# Redesigning a minibinder against a haloacid dehalogenase-like hydrolase

A methionine stood out at the binding site, a hydrophobic side chain in a loop among charged neighbours. It belonged to the target, a bacterial haloacid dehalogenase-like hydrolase domain-containing protein 2.

Target sequence: MKKGILLDIGGVLYEGDSSIKGAKEALCVLRERYTIRFLSNTSRVPPKNLLEKLRNMGFDIYEEELFTALSAAKLFLKSQNAKAYVIGTDEAKNYFDDLDGAMKYVLVCDAYKNFTYDALNEGFRYLESGAGFIATNMNRYFKDIDGLSLDAGGFVKCLEYASDKMAKILGKPNCEFFALALESMGLKKEEVVMVGDDIESDILGAKACWITTVMVKTGKFKEKDLLKGRPDFLIESIADLPKLMEEV

Starting binder, a helical minibinder of 72 residues: KEEQLRDLYELLAPVRAELGEAASVVNSPAFLKNFSQKEQKAISKIMIKFRDLGEDIKDALDVVFEEIVRQQ

Co-folded model of the target and the binder:
């Protein structure tokens, strides 16, 4: 019996700046019966920025329902009664200011222009003093307004190389990310479905964690993705999800 | 060429899966907790290589896979 839904945001709820047809209506229906959490690998800025974008599109979403790689890192640190030395943007660093506990971790986020020698070297010194190593993602690069730009992955590897300490990645597709969302819902992995448009991070990631998967044909979906693995269910869009949920 | 690409895909996909599983098991807190920091660093150094090799295999399989699709 399914009691909850994990939803990817991009390509499921919206494409570009436009909501996907029927997405708002589907969410309204689903909220009557299911606990919902919204997932994203964003780590440059706090969840409030993404929440504002979604609300401007007309989605009725609460901050506690939005699970970003940053919020996952914060929940992880709370579970450890710990703080982290954060390599991140100023906004991302400030997001962690309300944590209590000992400085036990180095956290690398999408720090963008805050990836400086001084920031990395201080992180390295914490790692060599015994701090654990966590990161939000290992992406190599991203498409910027003026070309390809470095993402966090190279900087994470820089610290791994220097310290011989492997980073724990807290974003999708790692089971830890899904498990933290499940914990916030008070549900078991058998009681939820994961809905996404990305064969690797959403579908194969959730399947490896024994979570029932629903792939939508919007967003990043390509027919050839089905050769890489099979979602448990395939639907045209989130608009079809309410009907599917009656049958799972 | 297509047949050789499919053979390569079938050969490497299981290797990637095994590398990921090994890294996950060995790098778990439950496995590592009785090792010294020096021992944990030695283990992590190997596991970083396994993870990175698995990602390189994934990248290669993506290239092979796109070529198979393009030839159809």
């Amino acid at each position: 019996m399914k009691k909850g839904i994990l939803l990817d945001i991009g390509g499921v709820l919206y494409e570009g700046d436009s909501s996907i047809k029927g997405a708002k209506e589907a969410l309204c229906v689903l909220r009557e019966r299911y606990t919902i959490r919204f997932l994203s690998n964003t780590s440059r800025v706090p969840p409030k920025n993404l929440l504002e974008k979604l609300r401007n599109m007309g989605f009725d979403i609460y901050e506690e329902e939005l699970f970003t790689a940053l919020s996952a890192a914060k929940l992880f640190l709370k579970s450890q009664n710990a703080k982290a030395y954060v390599i991140g943007t100023d906004e991302a660093k400030n997001y962690f200011d309300d944590l209590d506990g000992a400085m036990k971790y180095v956290l690398v986020c999408d720090a963008y222009k805050n990836f400086t020698y001084d920031a990395l070297n201080e992180g390295f010194r914490y790692l060599e003093s015994g701090a654990g190593f966590i990161a939000t993602n290992m992406n190599r690069y991203f498409k910027d307004i003026d070309g390809l730009s470095l993402d966090a992955g190279g900087f994470v590897k820089c610290l791994e190389y220097a310290s011989d300490k492997m980073a724990k990645i807290l974003g999708k597709p790692n089971c830890e990310f899904f498990a933290l969302a499940l914990e916030s819902m008070g549900l078991k992995k058998e009681e939820v479905v994961m809905v996404g448009d990305d064969i690797e991070s959403d579908i194969l990631g959730a399947k490896a964690c024994w979570i029932t998967t629903v792939m939508v044909k919007t967003g990043k979906f390509k027919e050839k993705d089905l050769l890489k693995g099979r979602p448990d269910f395939l639907i045209e869009s989130i608009a079809d999800l309410p009907k599917l949920m009656e049958e799972v | 060429k297509e047949e050789q690409l499919r053979d390569l895909y079938e050969l490497l996909a299981p290797v990637r899966a095994e590398l990921g599983e090994a890294a996950s098991v060995v790098n778990s807190p439950a496995f590592l907790k009785n090792f010294s920091q020096k021992e944990q660093k030695a283990i992590s150094k190997i596991m970083i290589k396994f993870r990175d090799l698995g990602e390189d295999i994934k990248d290669a399989l993506d290239v092979v896979f796109e070529e198979i699709v393009r030839q159809q």

All structures here, and every gain, loss or neutral effect, were computed estimates rather than measurements. Each mutant was built on the working design, the best binder up to that point, and compared with it.

## 1. Ile48Tyr

Ile48Tyr was predicted to weaken binding greatly. In the binder's third helix, Ile48 had rested against target Glu160 and the loop methionine, Met166. The mutant could not be placed reliably on the target, perhaps because a rigid aromatic ring fitted this spot poorly.

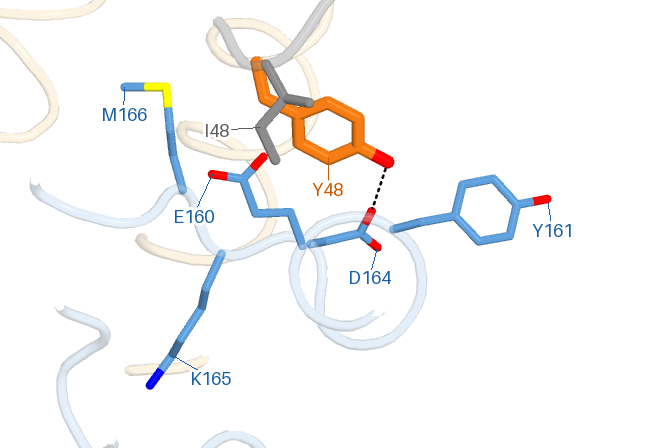
Ile48Tyr, with the old side chain gray, the new one orange and target residues, including Glu160, Asp164 and Met166, blue. Dashes in these pictures mark polar contacts in a single prediction; some don't hold up in repeat predictions, and the text doesn't count them.

## 2. Ser44Gln/Asp59Gly

The predicted effect of Ser44Gln/Asp59Gly was negative. In the third helix, Ser44 had grazed the target's Asp164–Met166 loop, and Asp59 had formed a salt bridge with target Arg140. No dependable binding arrangement emerged. Glycine removed that charge and may have loosened the helix, but neither change was tested alone.

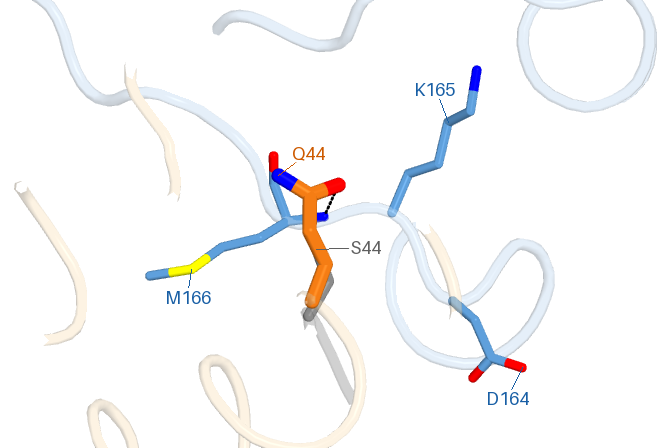
Ser44Gln beside target Asp164, Lys165 and Met166.

## 3. Gln72Arg

Gln72Arg was predicted to leave binding about the same and was not kept. Neither side chain, at the binder's C-terminal tip, made lasting contact with the target.

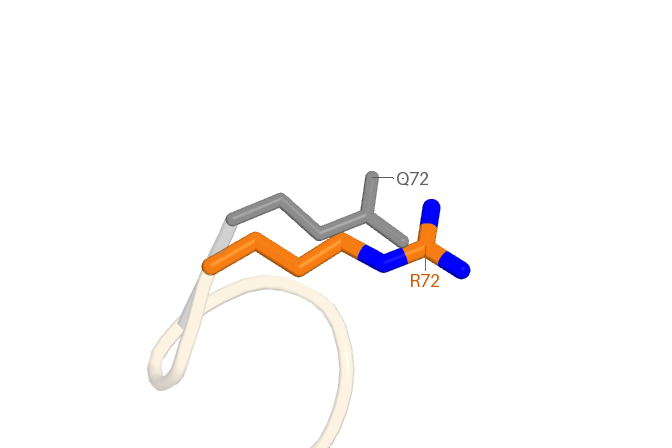
Gln72Arg, with no target residue near enough to draw.

## 4. Met47Phe

Met47Phe had a neutral predicted effect and was set aside. Both hydrophobic side chains only brushed target Met166 from the third helix. Binder Lys45 gained a salt bridge with target Asp164, without evident benefit.

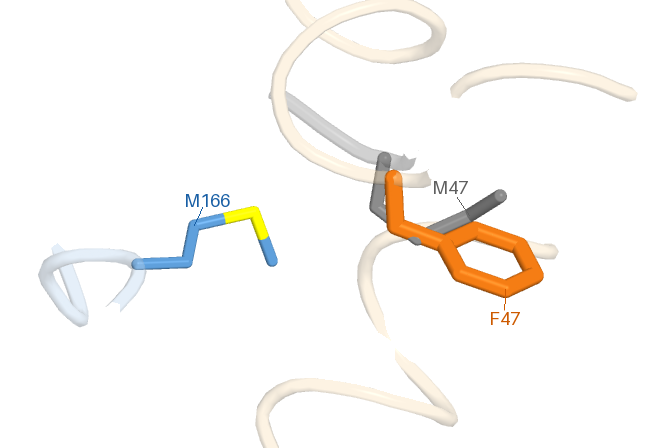
Met47Phe near target Met166.

## 5. Lys41Tyr

Lys41Tyr was expected to hurt. Early in the third helix, Lys41 had paired with target Glu128 and leaned on Asp164. The mutant's placement was uncertain, plausibly because those two acids had lost a positively charged partner.

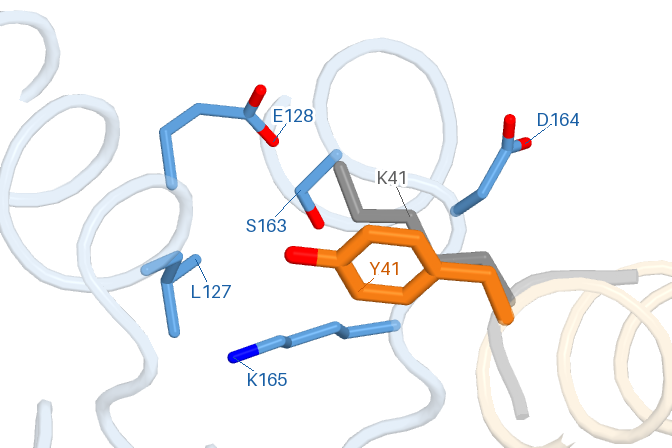
Lys41Tyr among target Leu127, Glu128, Asp164 and Lys165.

## 6. Ile48Arg/Leu53Ala/Phe65His

With Ile48Arg/Leu53Ala/Phe65His, the modelled interface deteriorated sharply. Ile48 had touched target Glu160 and Met166, Leu53 had no regular target partner, and Phe65 had lain against target Lys224, Leu227 and Lys228. Without a trustworthy model of the new complex, the loss could not be assigned to any one of these third-helix changes.

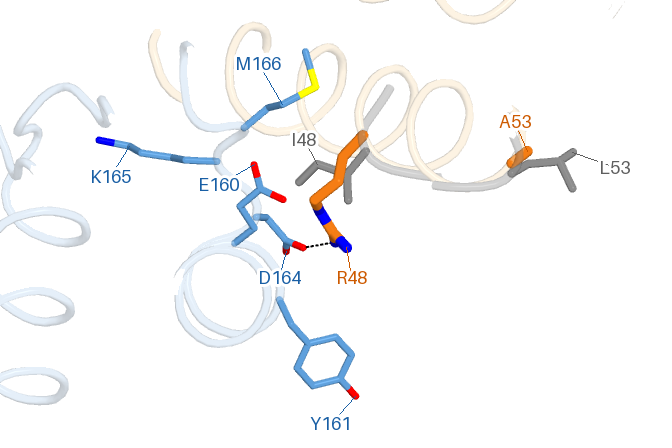
Ile48Arg and Leu53Ala, with target Glu160, Asp164 and Met166.

## 7. Pro14Leu/Met47Phe/Phe65His

Pro14Leu/Met47Phe/Phe65His was predicted to diminish binding. Pro14, in the first helix, had made no stable target contact, and Met47Phe alone had been neutral. Suspicion fell on the smaller, more polar His65, a poorer match for target Leu227, although it was not isolated and the new contacts were unresolved.

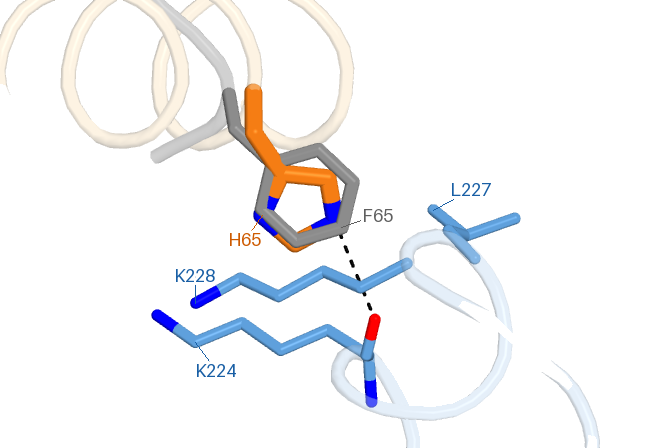
Phe65His facing target Lys224, Leu227 and Lys228.

## 8. Phe65Trp

Phe65Trp was expected neither to help nor to hurt. Tryptophan kept the contact with target Leu227 but not those with Lys224 and Lys228, suggesting that covering the leucine was sufficient. The starting sequence remained the working design.

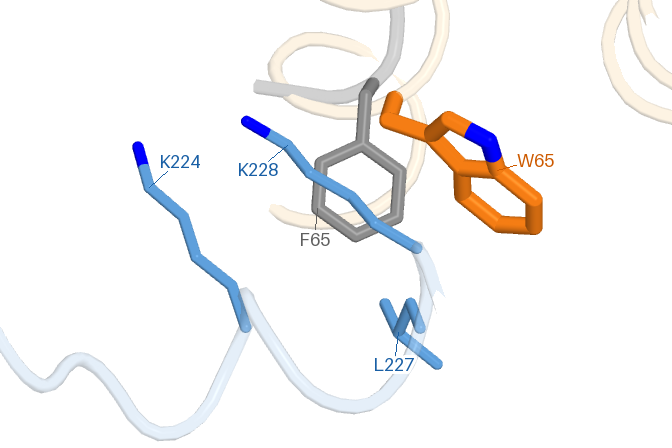
Phe65Trp beside target Lys224, Leu227 and Lys228.

## 9. Lys41Val/Met47Val

Lys41Val/Met47Val was predicted to weaken binding. Valine could not reproduce the salt bridge from Lys41 to target Glu128, whereas Met47 had only a faint contact with target Met166 to lose. No convincing complex resulted. The missing charge was again a likely cause, as was valine's low helix propensity.

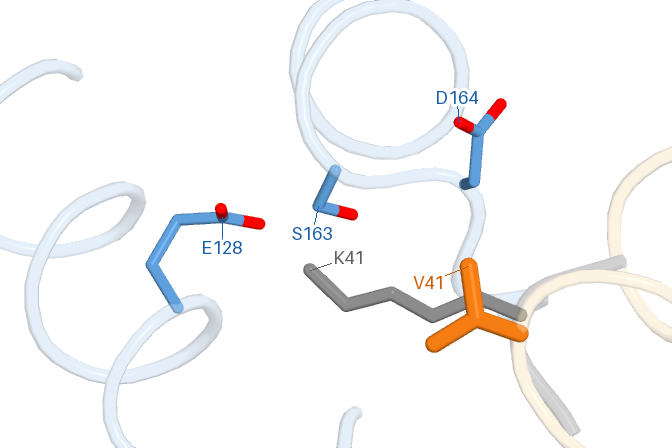
Lys41Val near target Glu128, Ser163 and Asp164.

## 10. Ser44His

Ser44His was predicted to strengthen binding and entered the working design. Where serine had scarcely reached the target loop, histidine settled against Lys165 and Met166 and hydrogen-bonded to the Met166 backbone, so its longer reach probably helped. Binder Ala23 and Pro29 also gained contacts with target Met166 and Gln80, respectively, and binder Gln37 bonded to the backbone of target Leu127.

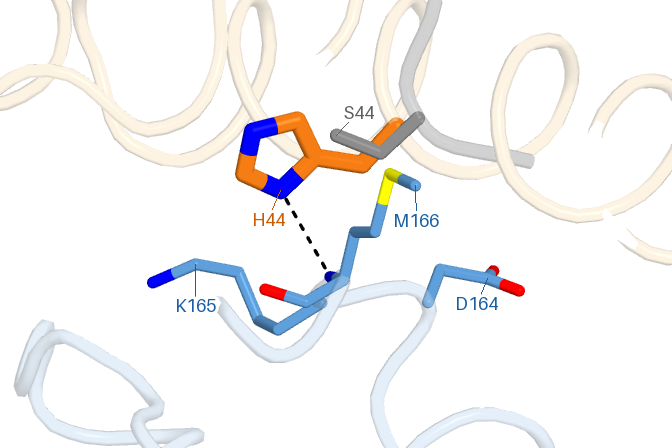
Ser44His alongside target Asp164, Lys165 and Met166.

## 11. Pro29Val

For Pro29Val, in the second helix, the predicted effect was negative. Both residues touched target Phe76 and Gln80, so the local contacts did not explain it. Elsewhere, binder Gln40 lost a hydrogen bond to target Lys165 and binder Arg51 left target Met166, although binder Lys41 gained contact with Lys165.

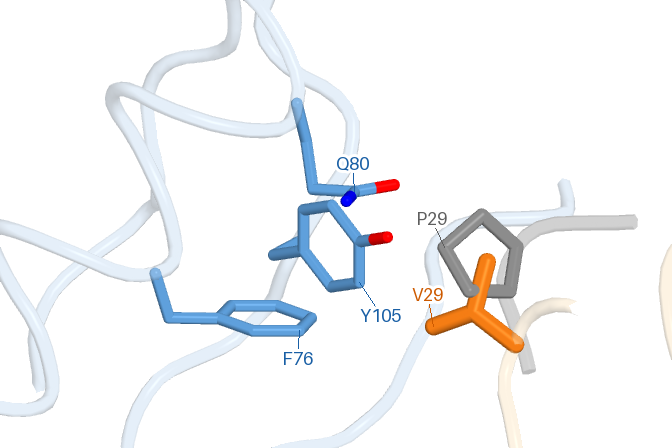
Pro29Val with target Phe76, Gln80 and Tyr105.

## 12. Arg51Leu

Arg51Leu was expected to hurt badly. From the third helix, Arg51 had formed a salt bridge with target Glu160 while lying against Met166. Leucine offered neither the charge nor the reach, which may explain why the mutant found no well-defined position on the target.

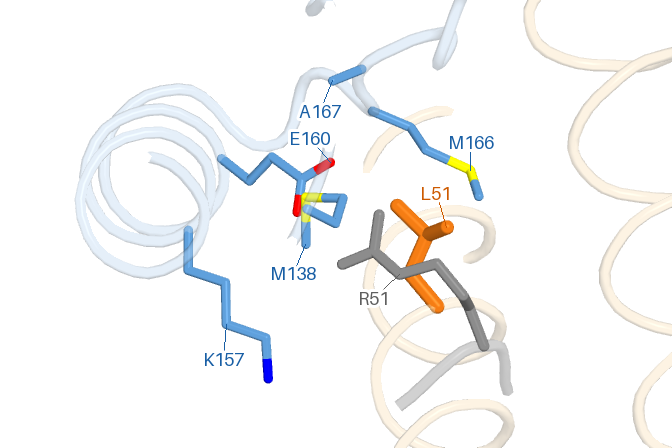
Arg51Leu laid onto the earlier design's pose, with target Met138, Lys157, Glu160 and Met166.

## 13. Ile48Arg

Ile48Arg was predicted to boost binding and was carried forward. Arginine preserved isoleucine's contacts with target Glu160 and Met166, adding a hydrogen bond to the Glu160 backbone and a salt bridge with Asp164. Its flexible stem and charged tip apparently suited a methionine flanked by acids. The first helix also gained backbone hydrogen bonds to target Lys168 and Tyr105.

The loss in mutant 6, which shared this change, may therefore have come from its other changes or its earlier background.

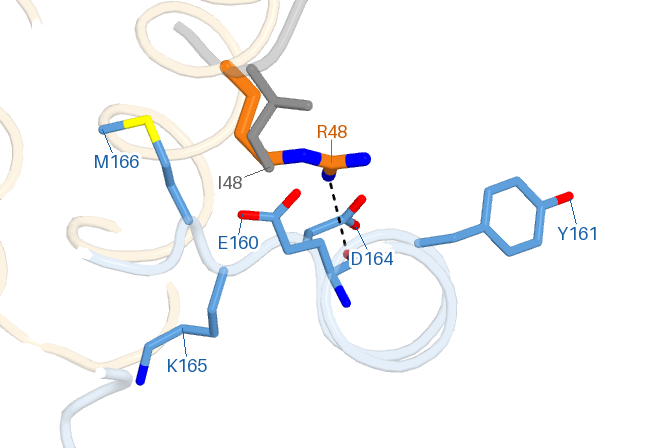
Ile48Arg among target Glu160, Asp164 and Met166.

## 14. Pro14Leu/Met47Phe/Gln72Arg

The modelled interface improved with Pro14Leu/Met47Phe/Gln72Arg, and all three changes were kept. By now Pro14 touched target Ala208 and Met47 touched target Met166, and their replacements held the same partners. Arg72, unlike glutamine, reached target Leu227, while binder Glu10 gained contacts with target Leu204 and Lys207. Met47Phe and Gln72Arg had each been neutral in the starting design, but the background had changed, so no single change could take the credit.

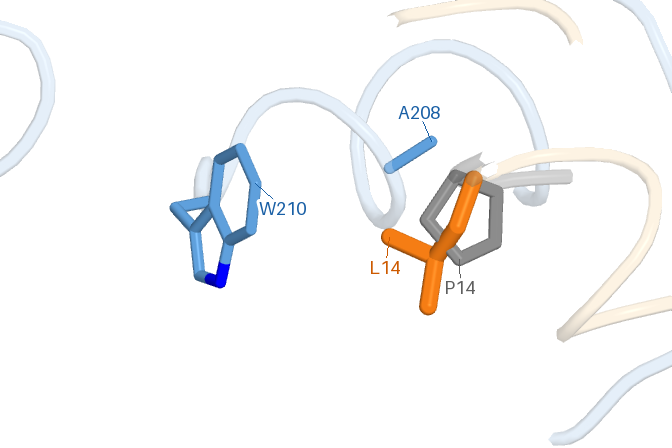
Pro14Leu near target Ala208 and Trp210.

## 15. His44Ser/Gly54Ala

His44Ser/Gly54Ala was expected to help and became the working design. The restored serine still touched target Lys165 but gave up histidine's packing and hydrogen bond with Met166. Position 54 stayed out of the interface. In the first helix, Glu3 and Asp7 gained a backbone hydrogen bond and a salt bridge, respectively, with target Arg230, and Arg6 met target Leu226.

Alanine may have steadied the third helix, but the two changes were not separated. Histidine was evidently dispensable in this setting.

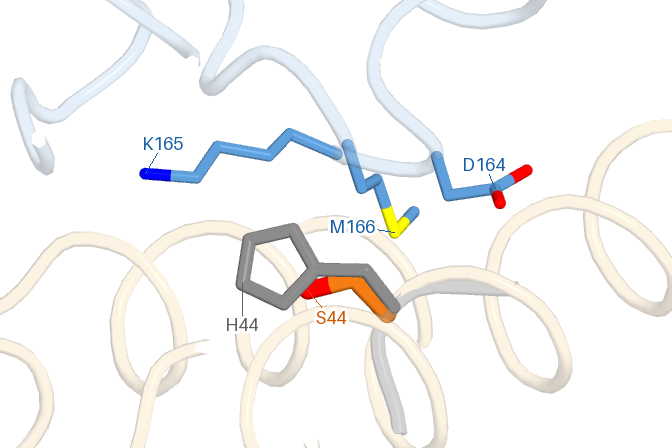
His44Ser beside target Asp164, Lys165 and Met166.

## 16. Ser24Glu/Ser44Tyr/Arg72Val

Ser24Glu/Ser44Tyr/Arg72Val was predicted to diminish binding. In the first helix, Ser24 had hydrogen-bonded to target Glu176, and glutamate instead put two negative charges together. Val72 lost the contact with target Leu227. Tyr44 spread beyond target Lys165 onto Asp164 and Met166, while binder Glu3 and Arg6 lost their recent gains. Repulsion was a plausible cause, though not an isolated one.

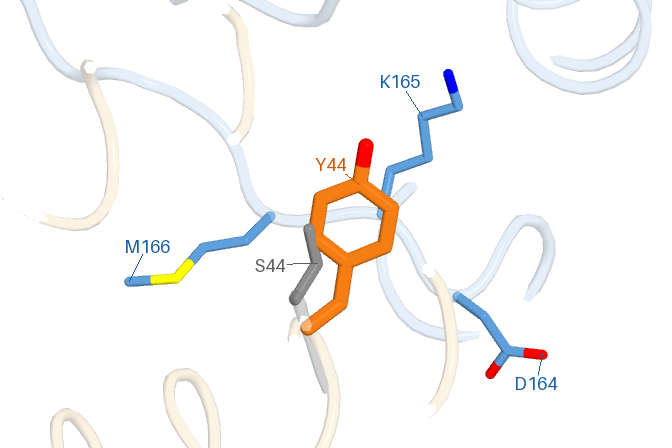
Ser44Tyr with target Asp164, Lys165 and Met166.

## 17. Pro29Phe

The predicted effect of Pro29Phe was strongly negative. Proline had rested on target Gln80, whereas phenylalanine lay against Phe76, Tyr105, Ile134 and Lys168, and the binder shifted. Its Glu2, Glu3 and Arg6 lost interactions with target Leu227, Arg230 and Leu226, respectively. The ring seemed to gain local packing at the expense of the far end of the interface.

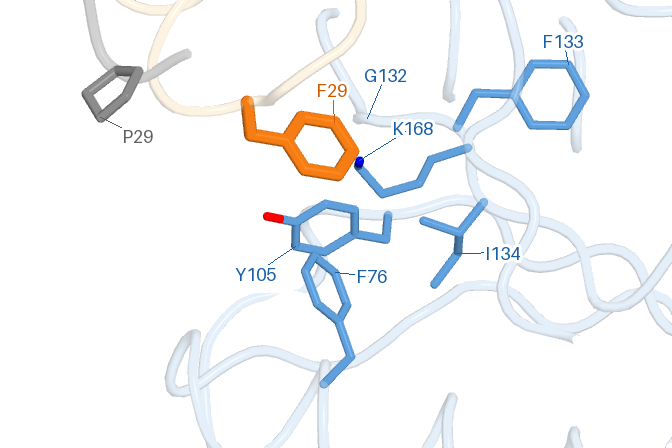
Pro29Phe, with the old binder laid onto the new pose, near target Phe76, Tyr105, Ile134 and Lys168.

## The resulting design and the target's preferences

Mutant 15 was the best overall, with far better predicted binding than the start. It carried Pro14Leu/Met47Phe/Ile48Arg/Gly54Ala/Gln72Arg.

Final sequence: KEEQLRDLYELLALVRAELGEAASVVNSPAFLKNFSQKEQKAISKIFRKFRDLAEDIKDALDVVFEEIVRQR

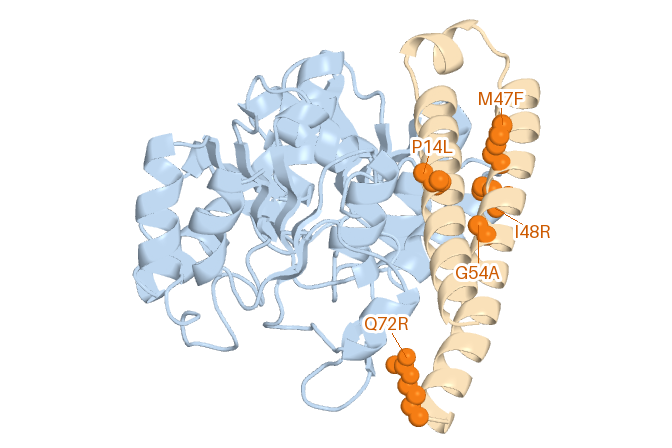
The final complex, with the target pale blue, the binder pale orange and side chains that differ from the start as orange spheres.

The predictions favored covering target Met166 while pairing the charges around it. Binder Phe47, Arg48 and Arg51 all touched the methionine, and Lys41, Arg48 and Arg51 supplied long, positive side chains for target Glu128, Asp164 and Glu160, respectively. Position 44 accommodated serine or histidine, depending on context.

A second patch favored a large, hydrophobic aromatic at binder position 65, phenylalanine or tryptophan, against target Leu227. Nearby, the binder's acidic Asp7 and Glu10 paired with target Arg230, and Leu14 covered target Ala208, though none was tested alone.

The predictions argued against removing the positive charge at binder positions 41 or 51, placing tyrosine at 48, or replacing Pro29 with valine or phenylalanine. Combined changes gave weaker grounds for avoiding histidine at 65, glycine at 59 and an acid at 24, beside target Glu176.